Target: LytTR family transcriptional regulator DNA-binding domain-containing protein, from Eubacteriales: MNKFIISKRQETYILRLNDILYMEKNLRKIKVYIDGEFYPEQSCIEFYGKFPDVMRHLDRRFMHCHRSYVINMDKIVVMSHNTIFMEKNLKVYMGRNTYSKAKEILGRYLAKKFG
Starting binder, a nanobody numbered sequentially along the chain shown: DVQLVESGGGLVQPGGSLRLSCAASGRTYSIYITGWFRQAPGKEREFVVAILSDGRTQDAVSLEGRFTISRDNAKNTVYLQINSLRPEDTAVYYCASTTFYYGDDGLLPSDYDYWGQGTLVTVSS

This is the structural model for those sequences.
């Protein structure tokens, strides 16, 4: 499936996976950061959810390597100094051990995709 | 946190079969992957088979399908069926899981955050 669906009381968002940059969880809310070219006046959508449920509707381009983040690996630009730099000038900060694991995962993902 | 307890190891004859169990407790809803590894004396821990939360499985090609993984979600238990046992299969078998999704099918021990104590399988000569 190439779509991620967020159903809210008044709206249904149908997001292409390639337009999702990353997700951030705070308490019980998940914030989805999107590349907004095809979505009117919206660069971020919030909903209540849990990452295990979310990941069931995503594919291999996404990693859940941090308690608070799900990252689209196709949208990573640079990894440097415990920071993952995403497209659209967005940044995700991680602790040393989590960052090191994320860097290893990205390396394996890129090797499979281009190797 | 997740706790894992293996059981079902023992002494078997060559050509026999054995089923190992891995019972999980704690944050089991958050488990993305459960895998089996084994470690023979003097060797490094090696990947055997894994099952993802969506039911997909991944096995070590060198084991030629003799090792089958299954899951009973009602019991939070993952099973390893070992068929056509050989003396080379003698090892301590470990169950492992993780509550993070690392993008790969869980082929490396470093992909797993939680480990059981292990259960010994001995295949007699």
């Amino acid at each position: 499936m190439n779509k991620f669906i967020i159903s809210k009381r008044q709206e249904t968002y149908i997001l292409r996976l390639n337009d999702i940059l990353y997700m951030e969880k705070n308490l019980r809310k998940i914030k989805v950061y999107i590349d907004g070219e095809f979505y009117p006046e919206q660069s971020c959508i919030e909903f209540y959810g849990k990452f295990p449920d979310v990941m069931r509707h995503l594919d291999r381009r996404f990693m859940h390597c941090h308690r608070s983040y799900v990252i689209n690996m196709d949208k990573i630009v640079v990894m440097s100094h415990n920071t993952i730099f995403m497209e659209k000038n967005l940044k995700v900060y991680m602790g040393r051990n989590t960052y090191s694991k994320a860097k290893e995962i990205l390396g394996r993902y890129l090797a499979k995709k281009f190797g | 946190d997740v706790q894992l307890v293996e059981s079902g190891g023992g002494l078997v004859q060559p050509g026999g079969s054995l089923r190992l169990s891995c019972a999980a407790s704690g944050r089991t809803y958050s488990i993305y992957i459960t895998g089996w590894f084994r470690q023979a004396p003097g060797k490094e821990r090696e990947f055997v088979v894994a099952i993802l939360s969506d039911g997909r499985t991944q096995d070590a090609v060198s084991l030629e399908g003799r090792f089958t993984i299954s899951r009973d979600n009602a019991k939070n238990t993952v099973y390893l069926q070992i068929n056509s046992l050989r003396p080379e299969d003698t090892a301590v078998y470990y169950c492992a899981s993780t509550t993070f999704y690392y993008g790969d099918d869980g082929l490396l021990p470093s992909d797993y955050d939680y480990w059981g104590q292990g259960t010994l399988v001995t295949v007699s000569s």

Every structure, contact and change in binding described here comes from computational prediction; none of it has been measured.

### Mutant 1: positions 102 and 110

The template is the starting binder. In its CDR3 loop, Tyr102 to Trp is combined with Ser110 to Thr. What happens to binding?

Prediction: the pair is computed to be strongly unfavorable, and the template stays as it was. In the template, Tyr102 packs against the target's Cys65, Lys101 and Ile105, while the backbone of Ser110 hydrogen-bonds to the target's Lys101. The mutant has no reliable predicted pose, so its own contacts cannot be read. Both new side chains are larger, and one or both may not fit, but the pair does not show which.

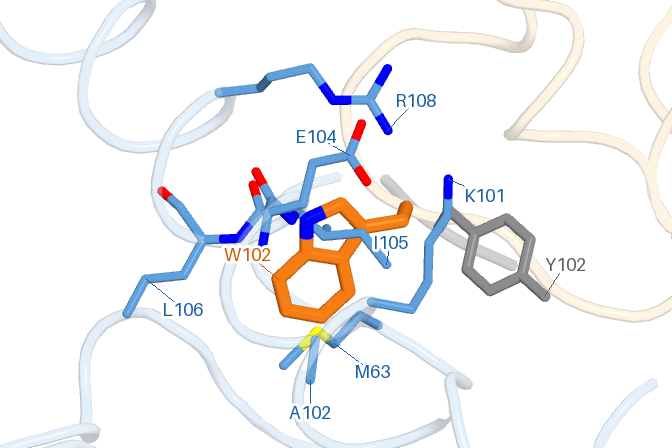
Close-up of Tyr102 to Trp laid onto the earlier design's pose, with the old side chain gray, the new one orange and target residues, including Lys101 and Ile105, blue. The close-ups each come from a single predicted structure, whose polar contacts are dashed; the discussion ignores those that don't recur across predictions.

### Mutant 2: positions 53 and 108

Ser53 to Gly in CDR2 joins Leu108 to Arg in CDR3. Does the added positive charge help?

Prediction: this mutant is predicted to destabilize the complex severely, so neither mutation is kept. Ser53 has no steady contact with the target in the template, and Leu108 only brushes the target's Glu104 and Arg108. No dependable pose is predicted afterwards. A binder arginine could attract Glu104 but would repel the target's Arg108, which may be part of the problem.

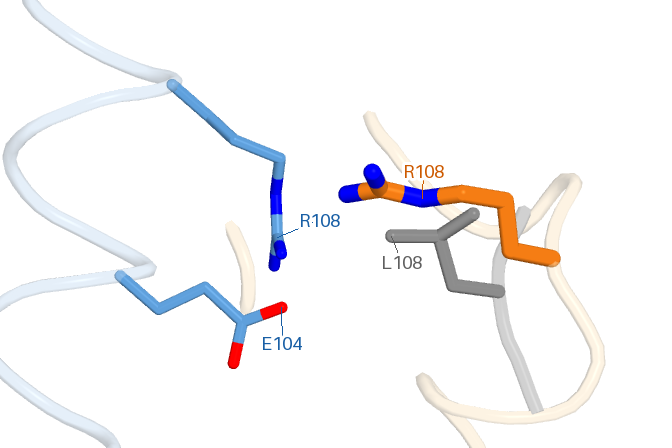
Close-up of Leu108 to Arg, with the target's Glu104 and Arg108.

### Mutant 3: positions 32 and 100

Tyr32 to Phe in CDR1 is paired with Phe100 to Asp in CDR3. One mutation removes a hydroxyl, the other swaps an aromatic ring for a charge. What follows?

Prediction: predicted affinity decreases sharply, and the template is unchanged. Tyr32 packs on the target's Pro52, Met55 and His64 and hydrogen-bonds to His64. Phe100 packs along His64, Cys65, His66 and Arg67. The mutant's pose is too uncertain to show what remains. Aspartate cannot replace the packing surface of Phe100, a likely cost, though Tyr32 to Phe may add its own.

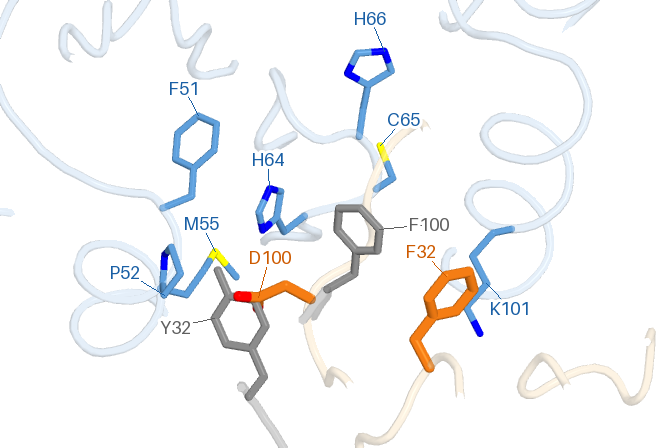
Close-up of Phe100 to Asp and Tyr32 to Phe, with target residues including Pro52, Met55, His64 and Cys65.

### Mutant 4: positions 102 and 110

The same two CDR3 positions as in the first mutant now take Tyr102 to Asp and Ser110 to Tyr. Is a small acid at 102 better suited to the site?

Prediction: the modelled interface deteriorates badly, and both mutations are dropped. Tyr102 had packed on the target's Cys65, Lys101 and Ile105, and the backbone of Ser110 had bonded to Lys101. Again no trustworthy pose emerges. Aspartate might attract Lys101, but it lacks the ring that covers Cys65 and Ile105. The bulkier residue at 110 could be equally to blame.

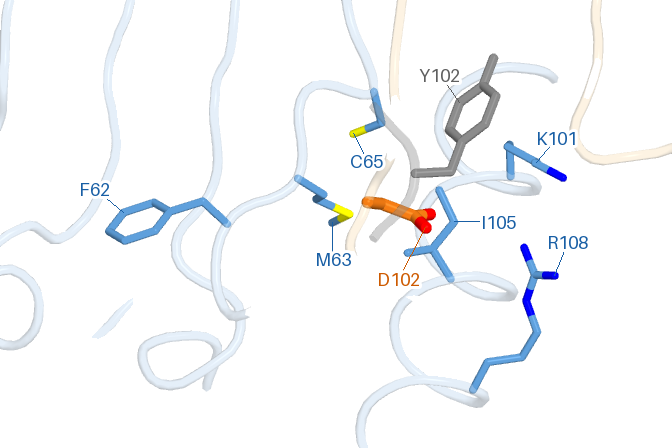
Close-up of Tyr102 to Asp laid onto the earlier design's pose, with target residues including Cys65, Lys101 and Ile105.

### Mutant 5: positions 56 and 101

Arg56 to Gly in CDR2 comes with Tyr101 to Trp in CDR3. Is it useful to remove a positive charge while enlarging an aromatic ring?

Prediction: binding is computed to be essentially unchanged, so the template remains. Arg56 sits near the target's Arg60, a like-charge pairing, and Gly56 makes no steady contact. Trp101 keeps what Tyr101 had: packing on the target's Met55 and a backbone-to-backbone hydrogen bond with His64. The preserved contacts fit the flat result, although two opposing effects could also cancel.

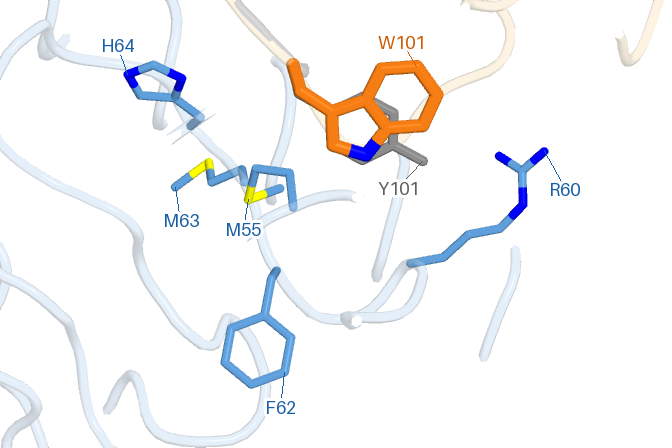
Close-up of Tyr101 to Trp, with target residues including Met55 and His64.

### Mutant 6: positions 29, 100 and 104

Tyr29 to Phe in CDR1 is combined with Phe100 to Tyr and Asp104 to Phe in CDR3. Can the site accept these aromatic exchanges?

Prediction: the trio is predicted to diminish binding greatly, and none of it is carried forward. In the template, Tyr29 packs on the target's Pro52 and Asp53 and hydrogen-bonds to Asp53; Phe100 packs on His64, Cys65, His66 and Arg67; Asp104 has no steady contact. The new pose is not predicted with confidence. Phe29 cannot make the side-chain hydrogen bond of a tyrosine, one possible loss among three untested separately.

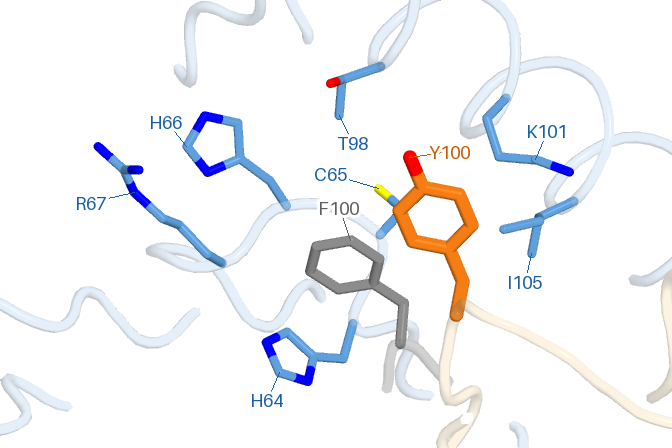
Close-up of Phe100 to Tyr, with target residues including His64, Cys65, His66 and Arg67.

### Mutant 7: positions 32, 103 and 110

Tyr32 to Ser in CDR1 meets Gly103 to Asp and Ser110 to Trp in CDR3. How does the complex respond?

Prediction: the complex is predicted to be strongly destabilized, leaving the template in place. Tyr32 supplied packing on the target's Pro52, Met55 and His64 plus a hydrogen bond to His64; Ser110 supplied its backbone bond to Lys101; Gly103 had no steady contact. The model cannot settle on a pose for the mutant. Serine is too small to replace the ring of Tyr32, which probably matters, but the other changes are not excluded.

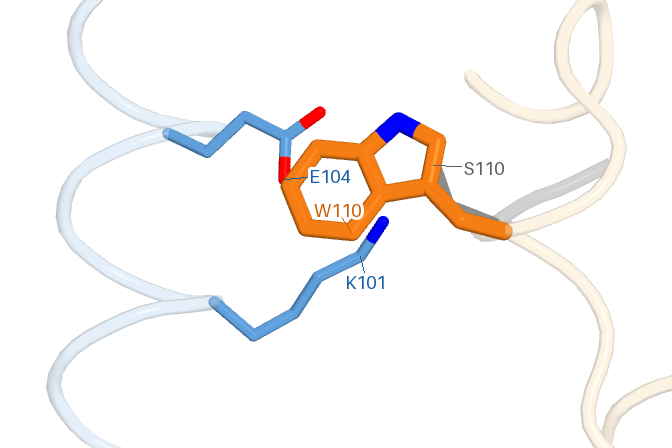
Close-up of Ser110 to Trp laid onto the earlier design's pose, with the target's Lys101 and Glu104.

### Mutant 8: positions 101 and 113

Tyr101 to Trp returns, this time with Asp113 to Asn, also in CDR3. Does the new partner change the answer?

Prediction: the pair is predicted to boost binding greatly, and both mutations enter the template. Trp101 again packs on the target's Met55 and keeps the backbone hydrogen bond with His64. Position 113 has no steady target contact before or after. Elsewhere, Ser110 gains a second hydrogen bond to Lys101. That may contribute, but the contacts do not fully explain so large a gain. Since Trp101 appeared in the neutral fifth mutant, Asn113 may help, or Gly56 may have hidden a benefit there.

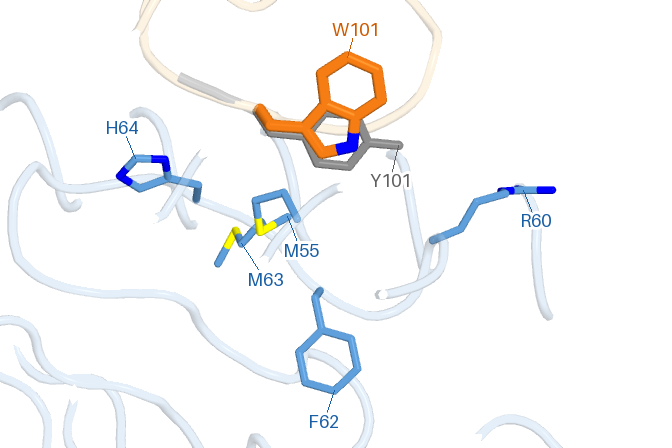
Close-up of Tyr101 to Trp, with target residues including Met55 and His64.

### Mutant 9: positions 27, 30 and 32

From the new template, three CDR1 mutations are made together: Arg27 to His, Ser30 to Ile and Tyr32 to Thr. Is a reworked CDR1 tolerated?

Prediction: the set is computed to be highly unfavorable, and the template keeps its CDR1. Arg27 lies near the target's Arg67, a like charge; Ser30 makes only slight contact with Pro52; Tyr32 packs on Pro52, Met55 and His64 and hydrogen-bonds to His64. The mutant yields no firm pose. Threonine lacks an aromatic ring, so lost packing at 32 is a plausible cause, though not an isolated one.

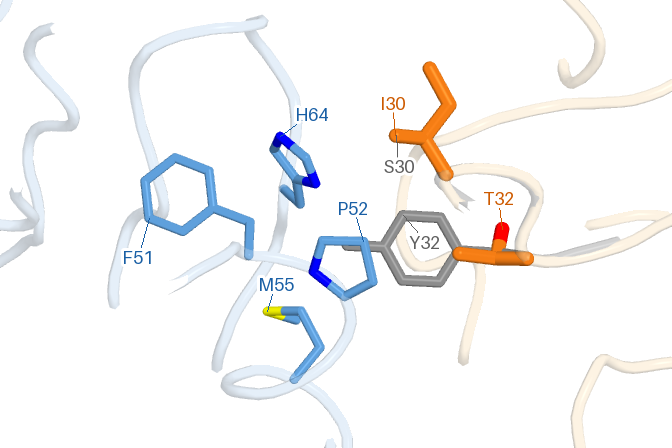
Close-up of Tyr32 to Thr and Ser30 to Ile laid onto the earlier design's pose, with the target's Phe51, Pro52, Met55 and His64.

### Mutant 10: positions 102 and 110

Tyr102 to Ser and Ser110 to Asn are tried together in CDR3. Do small polar side chains serve here?

Prediction: predicted affinity falls steeply, and the template is retained. Tyr102 packs on the target's Cys65, Lys101 and Ile105, while Ser110 now holds Lys101 through two hydrogen bonds, one from its backbone. The mutant's arrangement on the target cannot be predicted reliably. Serine at 102 offers little surface for packing, a likely weakness; the share due to Asn110 is unknown.

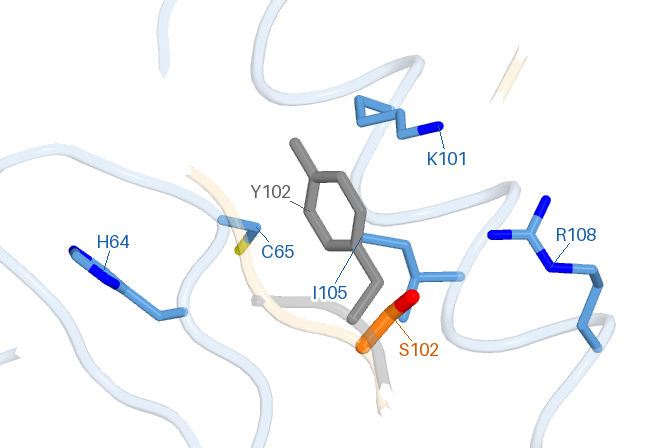
Close-up of Tyr102 to Ser, with target residues including Cys65, Lys101 and Ile105.

### Mutant 11: positions 98, 106 and 109

Thr98 to Ser, Gly106 to Thr and Pro109 to Glu are all in CDR3, and none of the original residues steadily touches the target. Can such mutations matter?

Prediction: the modelled interface improves clearly, and all three mutations join the template. The new residues make no steady target contact either. The recorded gain is next to position 109, where the binder's Leu108 now packs on the target's Arg108. An indirect effect on the loop is possible, but the contacts do not say which mutation produces it.

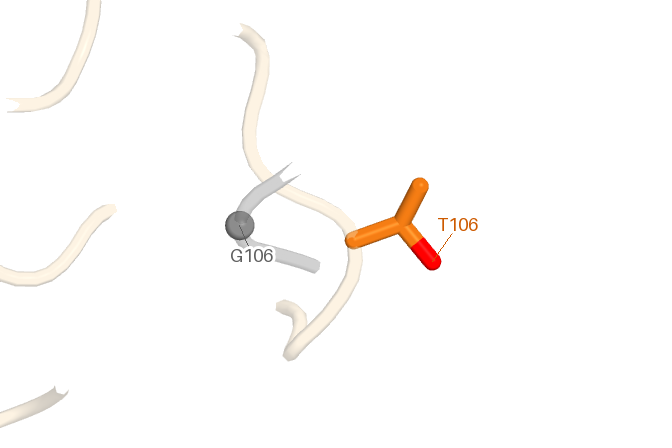
Close-up of Gly106 to Thr, with the old binder laid onto the new pose and no target residue close enough to be drawn.

### Mutant 12: positions 32, 58 and 102

Tyr32 to Phe in CDR1, Gln58 to Lys in CDR2 and Tyr102 to Val in CDR3 are added to the updated template. Is greasy character enough at 32 and 102?

Prediction: the mutant is predicted to bind far more weakly, so the template stands. Tyr32 had its packing on the target's Pro52, Met55 and His64 and its hydrogen bond to His64; Tyr102 had Cys65, Lys101 and Ile105; Gln58 had no steady contact. No convincing pose is found. Valine is hydrophobic but smaller than tyrosine and has no ring, so it may cover less of the target.

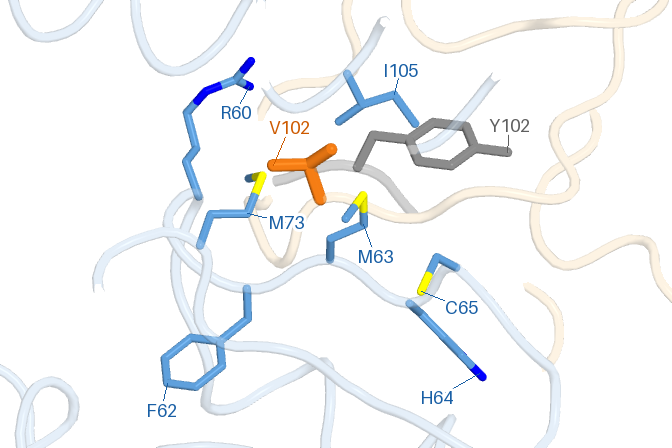
Close-up of Tyr102 to Val, with target residues including Met63, Cys65 and Ile105.

### Mutant 13: positions 30, 101 and 111

Ser30 to Tyr in CDR1 accompanies Trp101 to Gln and Asp111 to Gln in CDR3. What does losing a ring and a negative charge do?

Prediction: the complex is predicted to be heavily destabilized, and the mutations are discarded. Trp101 packs on the target's Met55 and shares a backbone hydrogen bond with His64. Asp111 forms salt bridges with Lys101 and Arg108, despite the like charge of nearby Glu104. Ser30 barely reaches Pro52. The mutant's pose is unresolved. Neutral glutamine cannot form the salt bridges of Asp111, a probable loss, alongside whatever the other two mutations cost.

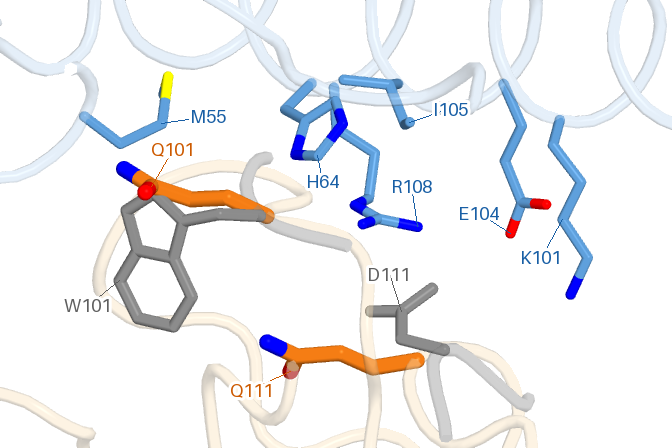
Close-up of Trp101 to Gln and Asp111 to Gln, with target residues including Met55, His64, Lys101 and Arg108.

### Mutant 14: positions 32 and 104

Tyr32 to Ser in CDR1 is paired with Asp104 to Ser in CDR3. Can serine stand in at both places?

Prediction: the pair is computed to be very unfavorable, and the template does not change. Tyr32 has the same packing and hydrogen bond as before, and Asp104 in the current template forms salt bridges with the target's Arg60 and Lys112. No secure pose is predicted for the mutant. Serine has neither a ring nor a charge, so either position could account for the loss.

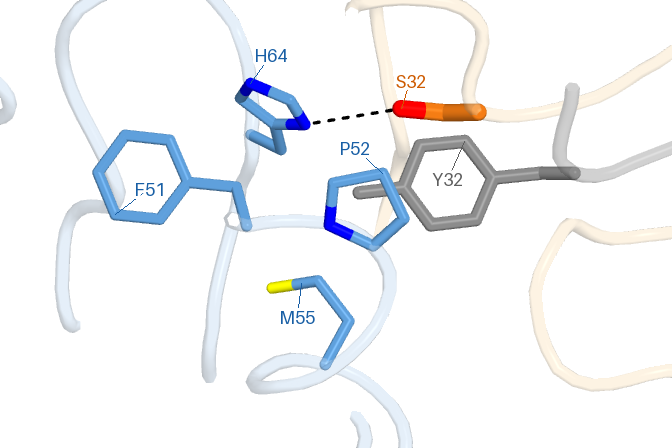
Close-up of Tyr32 to Ser, with the target's Phe51, Pro52, Met55 and His64.

### Mutant 15: positions 53, 100 and 102

Ser53 to Asp in CDR2 joins Phe100 to Tyr and Tyr102 to Trp in CDR3. Both aromatic positions remain aromatic. Is that sufficient?

Prediction: binding is predicted to drop drastically, and the template is kept. Phe100 packs on the target's His64, Cys65 and His66, Tyr102 on Cys65, Lys101 and Ile105, and Ser53 only grazes Arg56. The pose is again too doubtful to interpret. An aromatic ring alone may not be enough if its size and polarity also matter, but Asp53 complicates the reading.

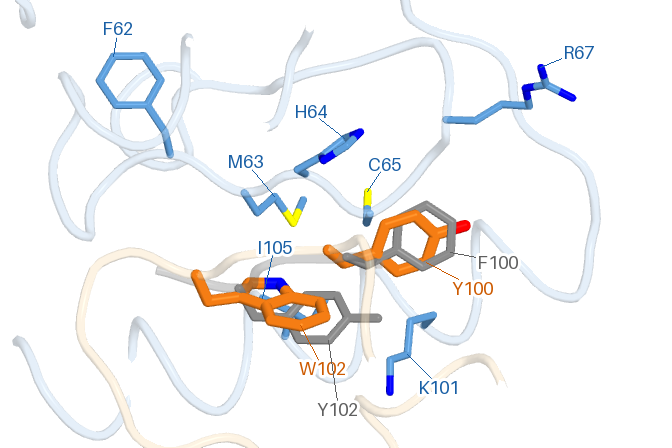
Close-up of Tyr102 to Trp and Phe100 to Tyr, with target residues including His64, Cys65, Lys101 and Ile105.

### Mutant 16: positions 30, 100 and 103

Ser30 to His in CDR1 goes with Phe100 to Leu and Gly103 to Ala in CDR3. Can leucine replace phenylalanine?

Prediction: the modelled interface worsens dramatically, so all three mutations are left out. Phe100 packs on the target's His64, Cys65 and His66; Ser30 lightly touches Pro52, and Gly103 lightly touches Arg60 and Phe62. The prediction gives no usable pose. Leucine is hydrophobic but not aromatic, so it may pack less well there, although the trio leaves this unproven.

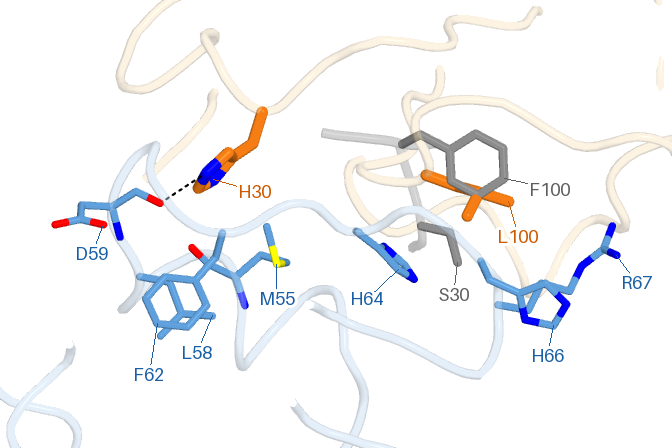
Close-up of Phe100 to Leu and Ser30 to His, with target residues including His64 and His66.

### Mutant 17: positions 29 and 102

Tyr29 to Phe in CDR1 is combined with Tyr102 to Trp in CDR3. Where do the two rings settle?

Prediction: the pair is predicted to diminish binding, plainly but less severely than many earlier mutants, and the template survives. This time the contacts can be read. Residue 29 packs on the target's Lys50 both before and after. Trp102 packs on Met63 and Ile105, whereas Tyr102 packed on Cys65, Lys101 and Ile105. The shifted packing at 102 is the likelier reason, since the contact at 29 persists.

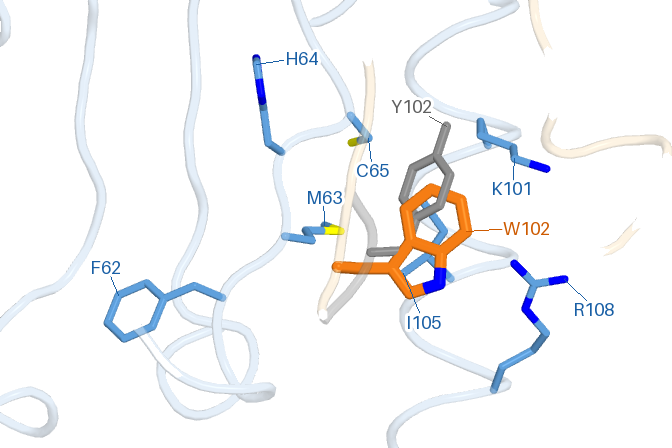
Close-up of Tyr102 to Trp, with target residues including Met63, Cys65, Lys101 and Ile105.

### The final design and its lessons

The best design is the template formed at the eleventh mutant, carrying Tyr101 to Trp, Asp113 to Asn, Thr98 to Ser, Gly106 to Thr and Pro109 to Glu. It is predicted to bind far better than the starting binder: DVQLVESGGGLVQPGGSLRLSCAASGRTYSIYITGWFRQAPGKEREFVVAILSDGRTQDAVSLEGRFTISRDNAKNTVYLQINSLRPEDTAVYYCASSTFWYGDDTLLESDYNYWGQGTLVTVSS

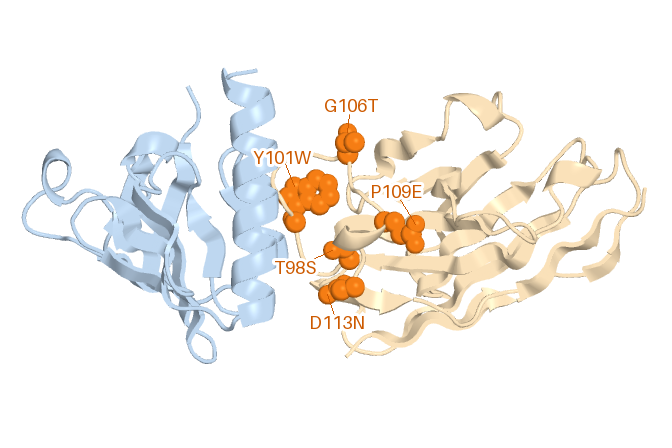
The whole final complex, with the target pale blue, the binder pale orange and the side chains that differ from the start as orange spheres.

The predictions favor a binder that lays aromatic side chains across the target's strand residues His64 to His66 and the neighboring helices. Tyr32 offers both a ring and a hydrogen bond to His64; Phe, Ser and Thr there all appear in losing mutants. Phe100 and Tyr102 seem equally particular: no substitute tried at either succeeds, even an aromatic one. Position 101 accepts Tyr or Trp against Met55, while Gln appears only in a losing trio.

Around this core, the target presents positive charge. Asp111 faces Lys101 and Arg108, and Asp104 faces Arg60 and Lys112, so acidic side chains are favored at both. Ser110, which holds Lys101, is best left small: Thr, Asn, Tyr and Trp all accompany losses.

What to avoid is an added positive charge near Arg108, loss of the acids, or trimming of the aromatic core. Most of these warnings come from combined mutations, so the blame at any single position remains tentative. Removing the like charges at Arg27 or Arg56 has shown no benefit in the combinations tried. Finally, CDR3 residues that do not touch the target deserve attention, because both predicted improvements include mutations at such positions.